# Antibody design against a bacterial DUF2384 domain-containing protein

The target was a bacterial DUF2384 domain-containing protein: MDVSEKGKASREEVFRRAEEIFEDQTTAWLNSPIPALGGQIPAELLGTPEGIELVLKILGRIEYGVYS

The starting Fv, with its heavy chain (HC) and light chain (LC) each numbered sequentially: VH: EVQLVESGGGLIQPGGSLRLSCSASEFTLNRALMTWVRQAPGKGLEWVSIILGKDITFYADSVKGRFSISRDDSRNTLYLQMNSLRAEDTAVYYCARDYRSSDSGKALHGLDIWGQGTMVTVSS VL: QSALTQPPSASGSPGQSVTISCTGTRSDFKKLYHVSWYQQHPGKAPKLIISEVSNLQSGVPARFSGSKSGNRASLTVSGLQTEDEADYYCSSTGLLGVIRVFGTGTKVTVL

This is the structural model for those sequences.
């Protein structure tokens, strides 16, 4: 699997999981500074595999109610 | 006009249970982030619980394990089930919409609609 | 320990300015995000007056303004009027951008 196809599938996973959590507020959350990301904006992190993994980790913490 | 109306408050003994309701008009709760906030008499605001998505919920440590937030899409109503009530749960309970927008020039991130509150008194 | 600390009270005469601070006092609030301010008159529900640090909500007079630096946010009411006498609460977002926490509240008195 080339890097372009892996990146596309991973970004799609971010949007899918974010929509399950935030529904109508999905775009708002993805475009808001998040304290656990040091104030970085999730949508701006989706251009790299490392950024995608950080965002997916935050979404996982939200899905399972792990708040800290 | 967008409204939230709380009901179900009253006087209850310690250890008792009570269910609060919050009815919404002019918008649909099932796709909104909804929050309960309480205020003890003469005290400040305390966040209690939030529901988002289908069943993702968060609770303040002071109520975790005793309170349960839920909503009923068919009735467009938010609920707070309160069990094992204690005197320190005495407060006015508000429901509120947590609205978040990233529109440039119109960014809004706050509790933009509040109900009038319903009083819960836990006393012997 | 409260996450956000405000002075318990503040006062001014009509026409003066009053500034209310909101300070993150826990390690998870060394920077404040998505600061909002709420006004509450006696016996009424809180009302959102400022969102995103400085964005005035519809119907809120321009004499209200907000700012933020680091772990501190400020609400200023210039040209104080008697109807500004109320309790004021700041709010900031928790680590995951989901929950909100409130400041301890400030009672503003118009002398």
């Amino acid at each position: 699997m080339d890097v372009s196809e892996k990146g596309k599938a991973s970004r799609e996973e971010v949007f899918r999981r974010a929509e399950e959590i935030f529904e109508d507020q999905t775009t708002a959350w993805l475009n808001s500074p998040i304290p656990a990301l040091g104030g970085q904006i999730p949508a701006e992190l989706l251009g790299t595999p490392e950024g995608i993994e950080l965002v997916l980790k935050i979404l996982g913490r939200i899905e399972y109610g792990v708040y800290s | 006009e967008v409204q939230l109306v709380e009901s179900g408050g009253g006087l209850i003994q310690p250890g008792g249970s009570l269910r609060l309701s919050c009815s919404a008009s002019e918008f649909t709760l099932n796709r909104a982030l909804m929050t309960w906030v309480r205020q003890a008499p003469g005290k400040g605001l305390e966040w209690v619980s939030i529901i988002l998505g289908k069943d993702i919920t968060f609770y303040a440590d002071s109520v975790k394990g005793r309170f349960s937030i839920s909503r009923d899409d068919s009735r467009n109503t938010l609920y707070l089930q309160m069990n094992s009530l204690r005197a320190e749960d005495t407060a006015v309970y508000y429901c509120a919409r947590d609205y978040r927008s990233s529109d440039s020039g119109k960014a809004l991130h706050g509790l933009d609609i509040w109900g009038q509150g319903t009083m819960v008194t836990v006393s012997s | 320990q409260s996450a956000l600390t405000q002075p318990p009270s503040a006062s001014g005469s009509p026409g003066q300015s009053v500034t209310i601070s909101c300070t993150g006092t826990r390690s998870d609030f060394k920077k404040l995000y998505h600061v909002s301010w709420y006004q509450q008159h006696p016996g009424k529900a809180p009302k959102l007056i400022i969102s995103e640090v400085s964005n005035l909500q519809s119907g809120v007079p321009a004499r209200f303004s907000g700012s933020k630096s680091g772990n501190r946010a400020s609400l200023t009411v210039s040209g104080l009027q008697t109807e500004d006498e109320a309790d004021y609460y700041c709010s900031s977002t928790g680590l995951l951008g989901v929950i909100r926490v409130f400041g301890t509240g400030t009672k503003v008195t118009v002398l």

Nothing was tested at the bench, so all structures and binding effects here are computed predictions.

## The CDR3 loops and their neighbours

Trial 1 made HC Y99T and HC S101P, and the antibody was predicted to bind more loosely. HC Y99 had packed against target Q25, whereas threonine only grazed target A28, and proline lost the serine's faint contacts with both. Some LC packing disappeared too, suggesting that a smaller side chain or a stiffer loop had shifted the fit.

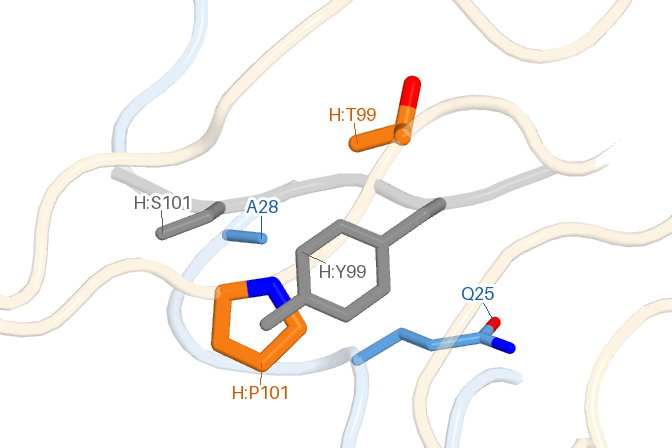
HC Y99T and HC S101P near target Q25 and A28, with old side chains gray, new ones orange and target residues blue. Throughout, dashed lines are the polar contacts of just the one model drawn; some don't hold up in repeat predictions, and the text doesn't count them.

In trial 2, LC L96T with LC G97T was predicted to reduce affinity sharply against the start, still the best design so far. LC L96 had nestled against target I58, R61, I62 and Y67, with a backbone hydrogen bond to target W29. The variant could not be placed reliably, but a short, polar threonine seemed ill suited to that largely hydrophobic patch.

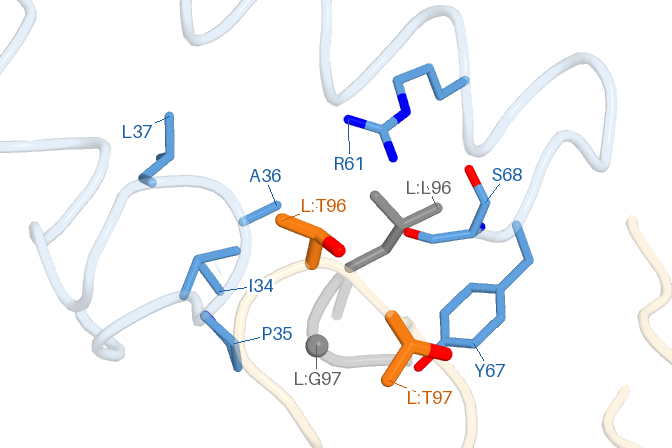
LC L96T and LC G97T overlaid on the earlier pose, near target I34, P35, R61 and Y67.

Trial 3, HC R31Y with HC S102W, left the modelled hold looser. Tryptophan packed against target T27, A28 and N31, which serine had hardly reached. However, HC Y31 lay against target E23 instead of forming the arginine's salt bridge with target D24, and LC H34 lost its packing against target P33. Those losses may have outweighed the added surface.

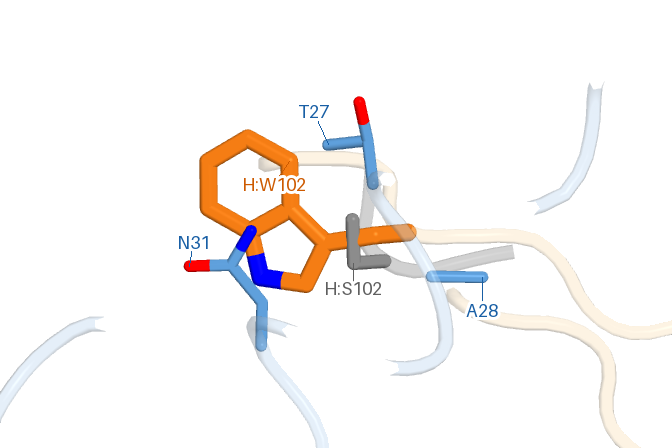
HC S102W beside target T27, A28 and N31.

## CDR-H2 and the tip of CDR-L3

Trial 4 combined HC L52R, HC I56V and LC G97N, and predicted binding deteriorated badly. HC L52 and HC I56 had both rested on target I21, with the isoleucine also reaching target I62. No dependable pose emerged. A charge against this nonpolar surface was one possible cause, and crowding where LC G97 had skimmed target W29, I34 and P35 was another.

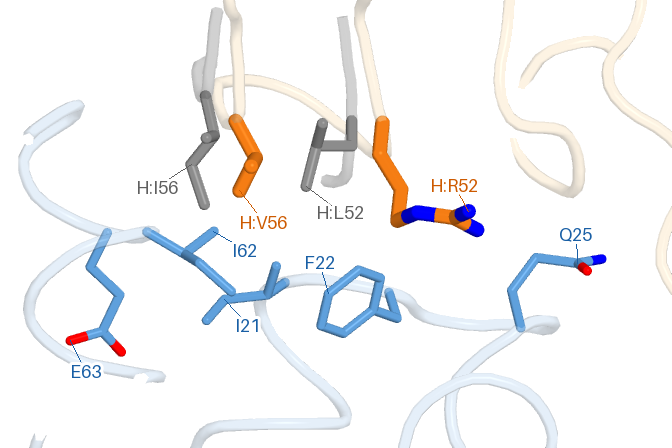
HC L52R and HC I56V overlaid on the earlier pose, near target I21, F22 and I62.

With HC L52P, HC G53F and LC L96K in trial 5, the antibody was expected to bind far more loosely. Two packing leucines were replaced, along with a glycine whose backbone had hydrogen-bonded to that of target I21. The new contacts were uncertain, although distorting CDR-H2 or placing lysine near target R61 could each have hurt.

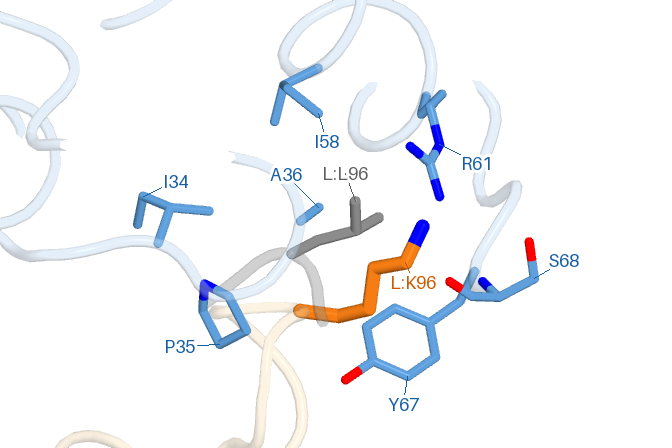
LC L96K overlaid on the earlier pose, near target I58, R61 and Y67.

## Around the target's T27 to A36 stretch

In trial 6, HC S102Y with LC G97A was predicted to enhance affinity over the start. Tyrosine turned faint contacts with target T27, A28 and N31 into real packing, plausibly because a broad ring can cover a helix surface that serine cannot. LC A97 only brushed target I34 and P35, while LC H34 and LC V98 lost packing against target P33 and F22, respectively. Neither change was tested alone, and both were carried forward.

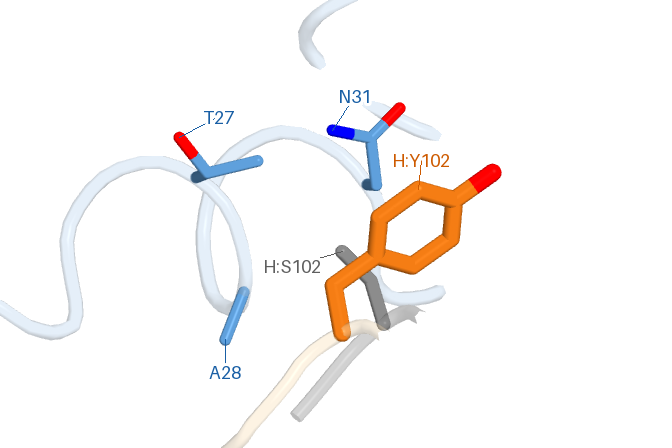
HC S102Y beside target T27, A28 and N31.

Trial 7, HC N30S with the reversion LC A97G, left the computed hold looser than in the new best design so far. HC position 30 grazed target E23 either way. Glycine regained a light touch on target W29 and some packing appeared elsewhere, so the contacts did not explain the decline. Alanine may have steadied the loop, though the HC change could also have been responsible.

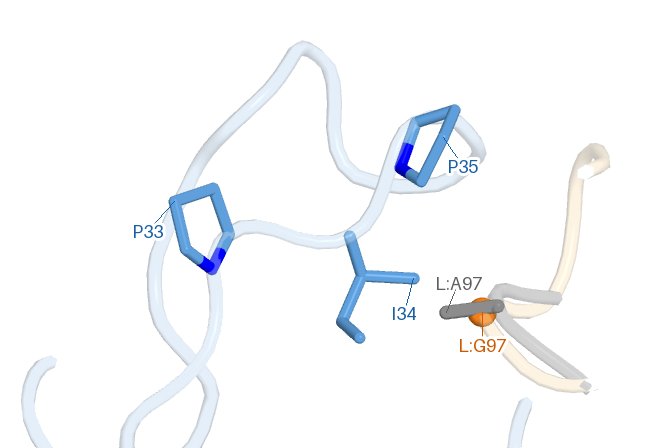
LC A97G beside target P33, I34 and P35.

For LC L96V and LC I99V in trial 8, the takeaway was a large drop in predicted binding. LC L96 had contacted target I58, R61 and I62, and LC I99 had leaned on target Y67. Each lost just one carbon, yet the complex could no longer be modelled with confidence, suggesting that reach and shape mattered as well as hydrophobicity.

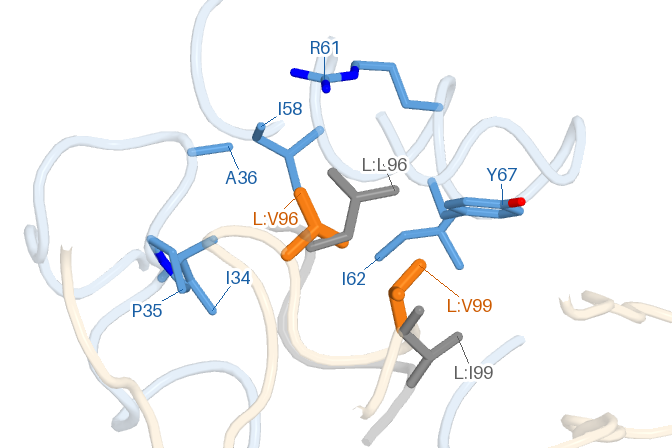
LC L96V and LC I99V overlaid on the earlier pose, near target I58, R61, I62 and Y67.

Once trial 9 introduced HC A32S, HC K54R and LC L95D, the antibody was predicted to bind more tightly. Arginine packed against target E20 and formed a salt bridge that lysine had not. LC D95 gave up the leucine's packing on target P35 and S68, but kept the backbone hydrogen bond to target A36, added another, and paired with target R61. HC S32 only brushed target E23. Charge pairing probably outweighed the scattered packing losses, though no change was isolated. All three joined the best design so far.

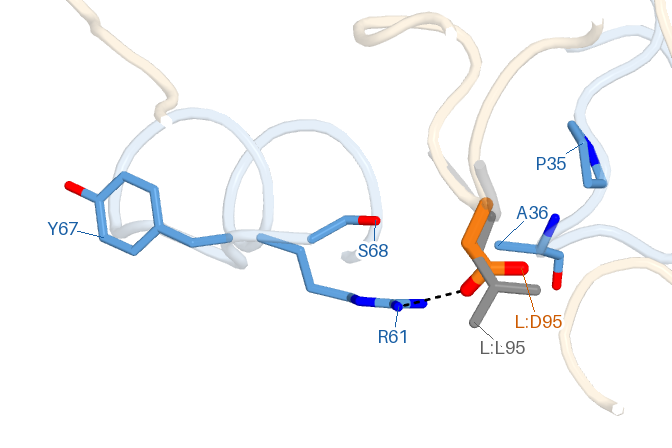
LC L95D beside target P35, A36, R61 and S68.

In trial 10, HC R54G, HC R100I and LC H34S were together predicted to leave affinity about the same. The salt bridge to target E20 vanished, as did the histidine's contacts with target S32 and P33. HC I100 traded a backbone hydrogen bond to target Q25 for packing on target Q25, A28 and W29, while HC A107 and HC H109 picked up target S32. Gains and losses apparently cancelled, and the changes were not kept.

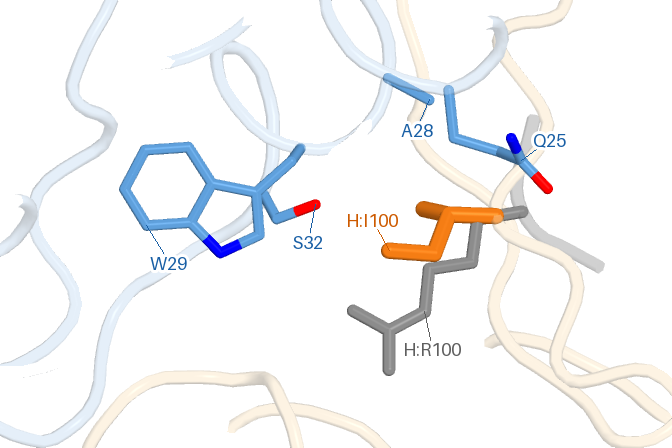
HC R100I beside target Q25, A28, W29 and S32.

## The surface around target F22 and I62

Trial 11, with HC R31D, HC L33P and LC L96I, left the predicted hold much looser than in the trial 9 design. With no trustworthy pose, only the old contacts offered clues. Aspartate could have repelled target D24, proline could have disrupted packing on target F22 and Q25, and isoleucine's different branching may have fitted poorly against target I58, R61 and I62.

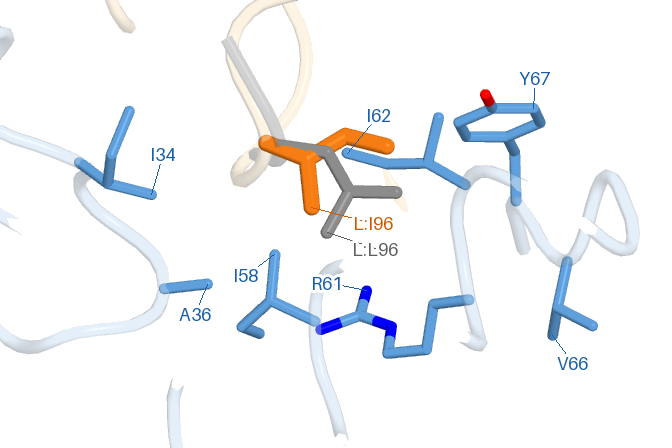
LC L96I near target I58, R61 and I62.

Trial 12 brought HC I56V, HC Y102F and LC V98Y, and computed binding deteriorated greatly. HC position 56 switched from target I21 and E63 to target I62, and phenylalanine kept target A28 and N31 but lost T27. LC Y98 retained target F22 and I62 and added W29, while LC L96 lost its backbone hydrogen bond to that tryptophan. The bulky ring may have displaced CDR-L3, although the HC changes could have contributed.

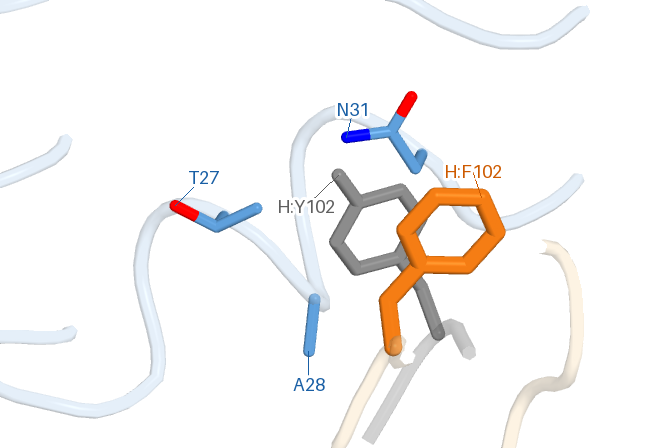
HC Y102F beside target T27, A28 and N31.

With HC G53R, HC F58H and LC V98P in trial 13, the antibody was modelled as binding far more loosely, and its position was unresolved. The glycine had hydrogen-bonded to the backbone of target I21, perhaps leaving little room for arginine. Histidine and proline may also have weakened the nonpolar cover that HC F58 had given target I62 and Y67, and that LC V98 had given target F22 and I62.

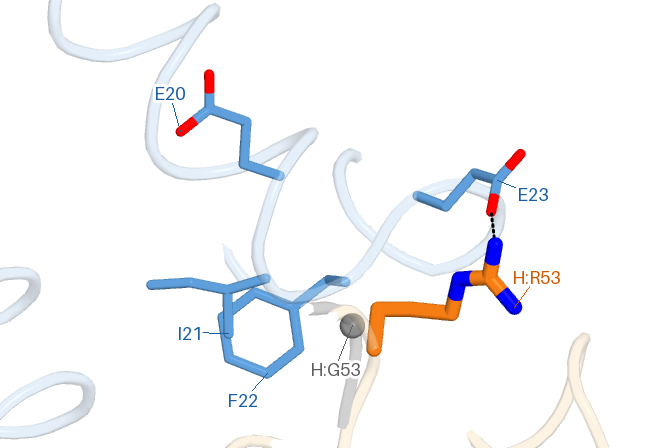
HC G53R near target E20, I21, F22 and E23.

In trial 14, HC N30D, HC L33Y and HC D98E were predicted to reduce affinity steeply. Tyrosine still packed against target F22 and Q25, HC D30 lost a faint contact with target E23, and HC E98 just reached target Q25. Elsewhere, HC L52 and LC V98 lost packing on target I21 and F22, respectively, and HC R100 lost its hydrogen bond to target Q25. Crowding by the ring or repulsion from target E23 could have unseated them.

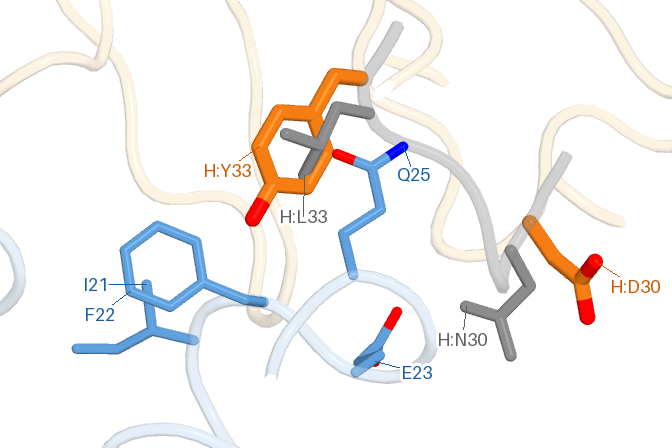
HC L33Y and HC N30D near target I21, F22, E23 and Q25.

Trial 15, with HC L52Q, HC R100N and LC L96M, left the expected hold far looser, and no credible pose was found. Glutamine put a polar group where leucine had covered target I21, and flexible methionine may not have reproduced leucine's fit against target I58, R61 and I62. The fate of the backbone hydrogen bond from HC position 100 to target Q25 was unknown.

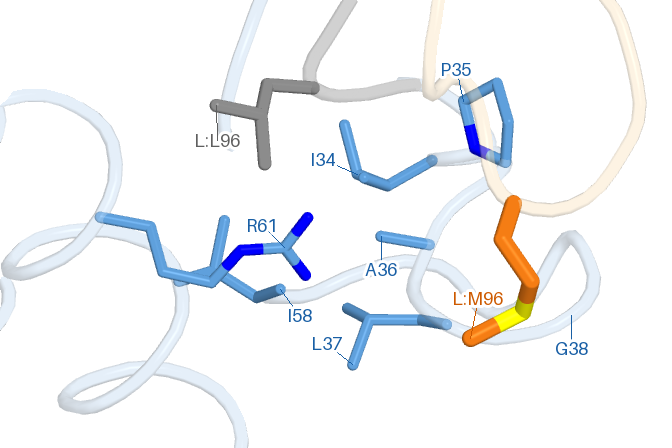
LC L96M overlaid on the earlier pose, near target I34, A36, I58 and R61.

## The interface as a whole

The overall best design came from trial 9 and was predicted to bind far better than the start, with a confidently modelled interface. It carried HC A32S, HC K54R, HC S102Y, LC L95D and LC G97A.

Its sequence: VH: EVQLVESGGGLIQPGGSLRLSCSASEFTLNRSLMTWVRQAPGKGLEWVSIILGRDITFYADSVKGRFSISRDDSRNTLYLQMNSLRAEDTAVYYCARDYRSYDSGKALHGLDIWGQGTMVTVSS VL: QSALTQPPSASGSPGQSVTISCTGTRSDFKKLYHVSWYQQHPGKAPKLIISEVSNLQSGVPARFSGSKSGNRASLTVSGLQTEDEADYYCSSTGDLAVIRVFGTGTKVTVL

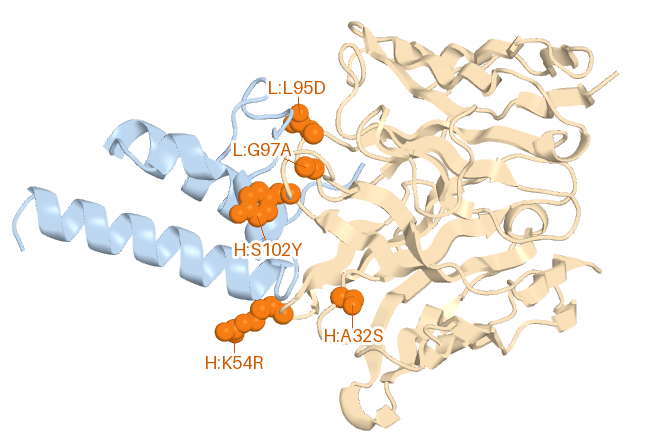
The final complex, with the target pale blue, the binder pale orange and side chains that differ from the start as orange spheres.

The predictions favored a closely fitted hydrophobic centre: LC L96 against target I58, R61 and I62, with HC L33, HC L52, HC I56, HC F58 and LC V98 covering the surface around target I21, F22, I62 and Y67. They also favored small residues at HC 53 and LC 97, and tyrosine at HC 102 against target T27, A28 and N31. The preferred design matched charges as well, pairing HC R31 with target D24, HC R54 with target E20, framework HC R71 with target E23, and LC D95 with target R61. The E20 bridge appeared dispensable when other contacts compensated.

The predictions argued against putting charge, proline or extra bulk into the hydrophobic centre. Every variant that replaced LC L96 or HC L52 fared far worse, even with conservative substitutes at LC 96. Because changes always came in groups, each single-position preference remained an inference.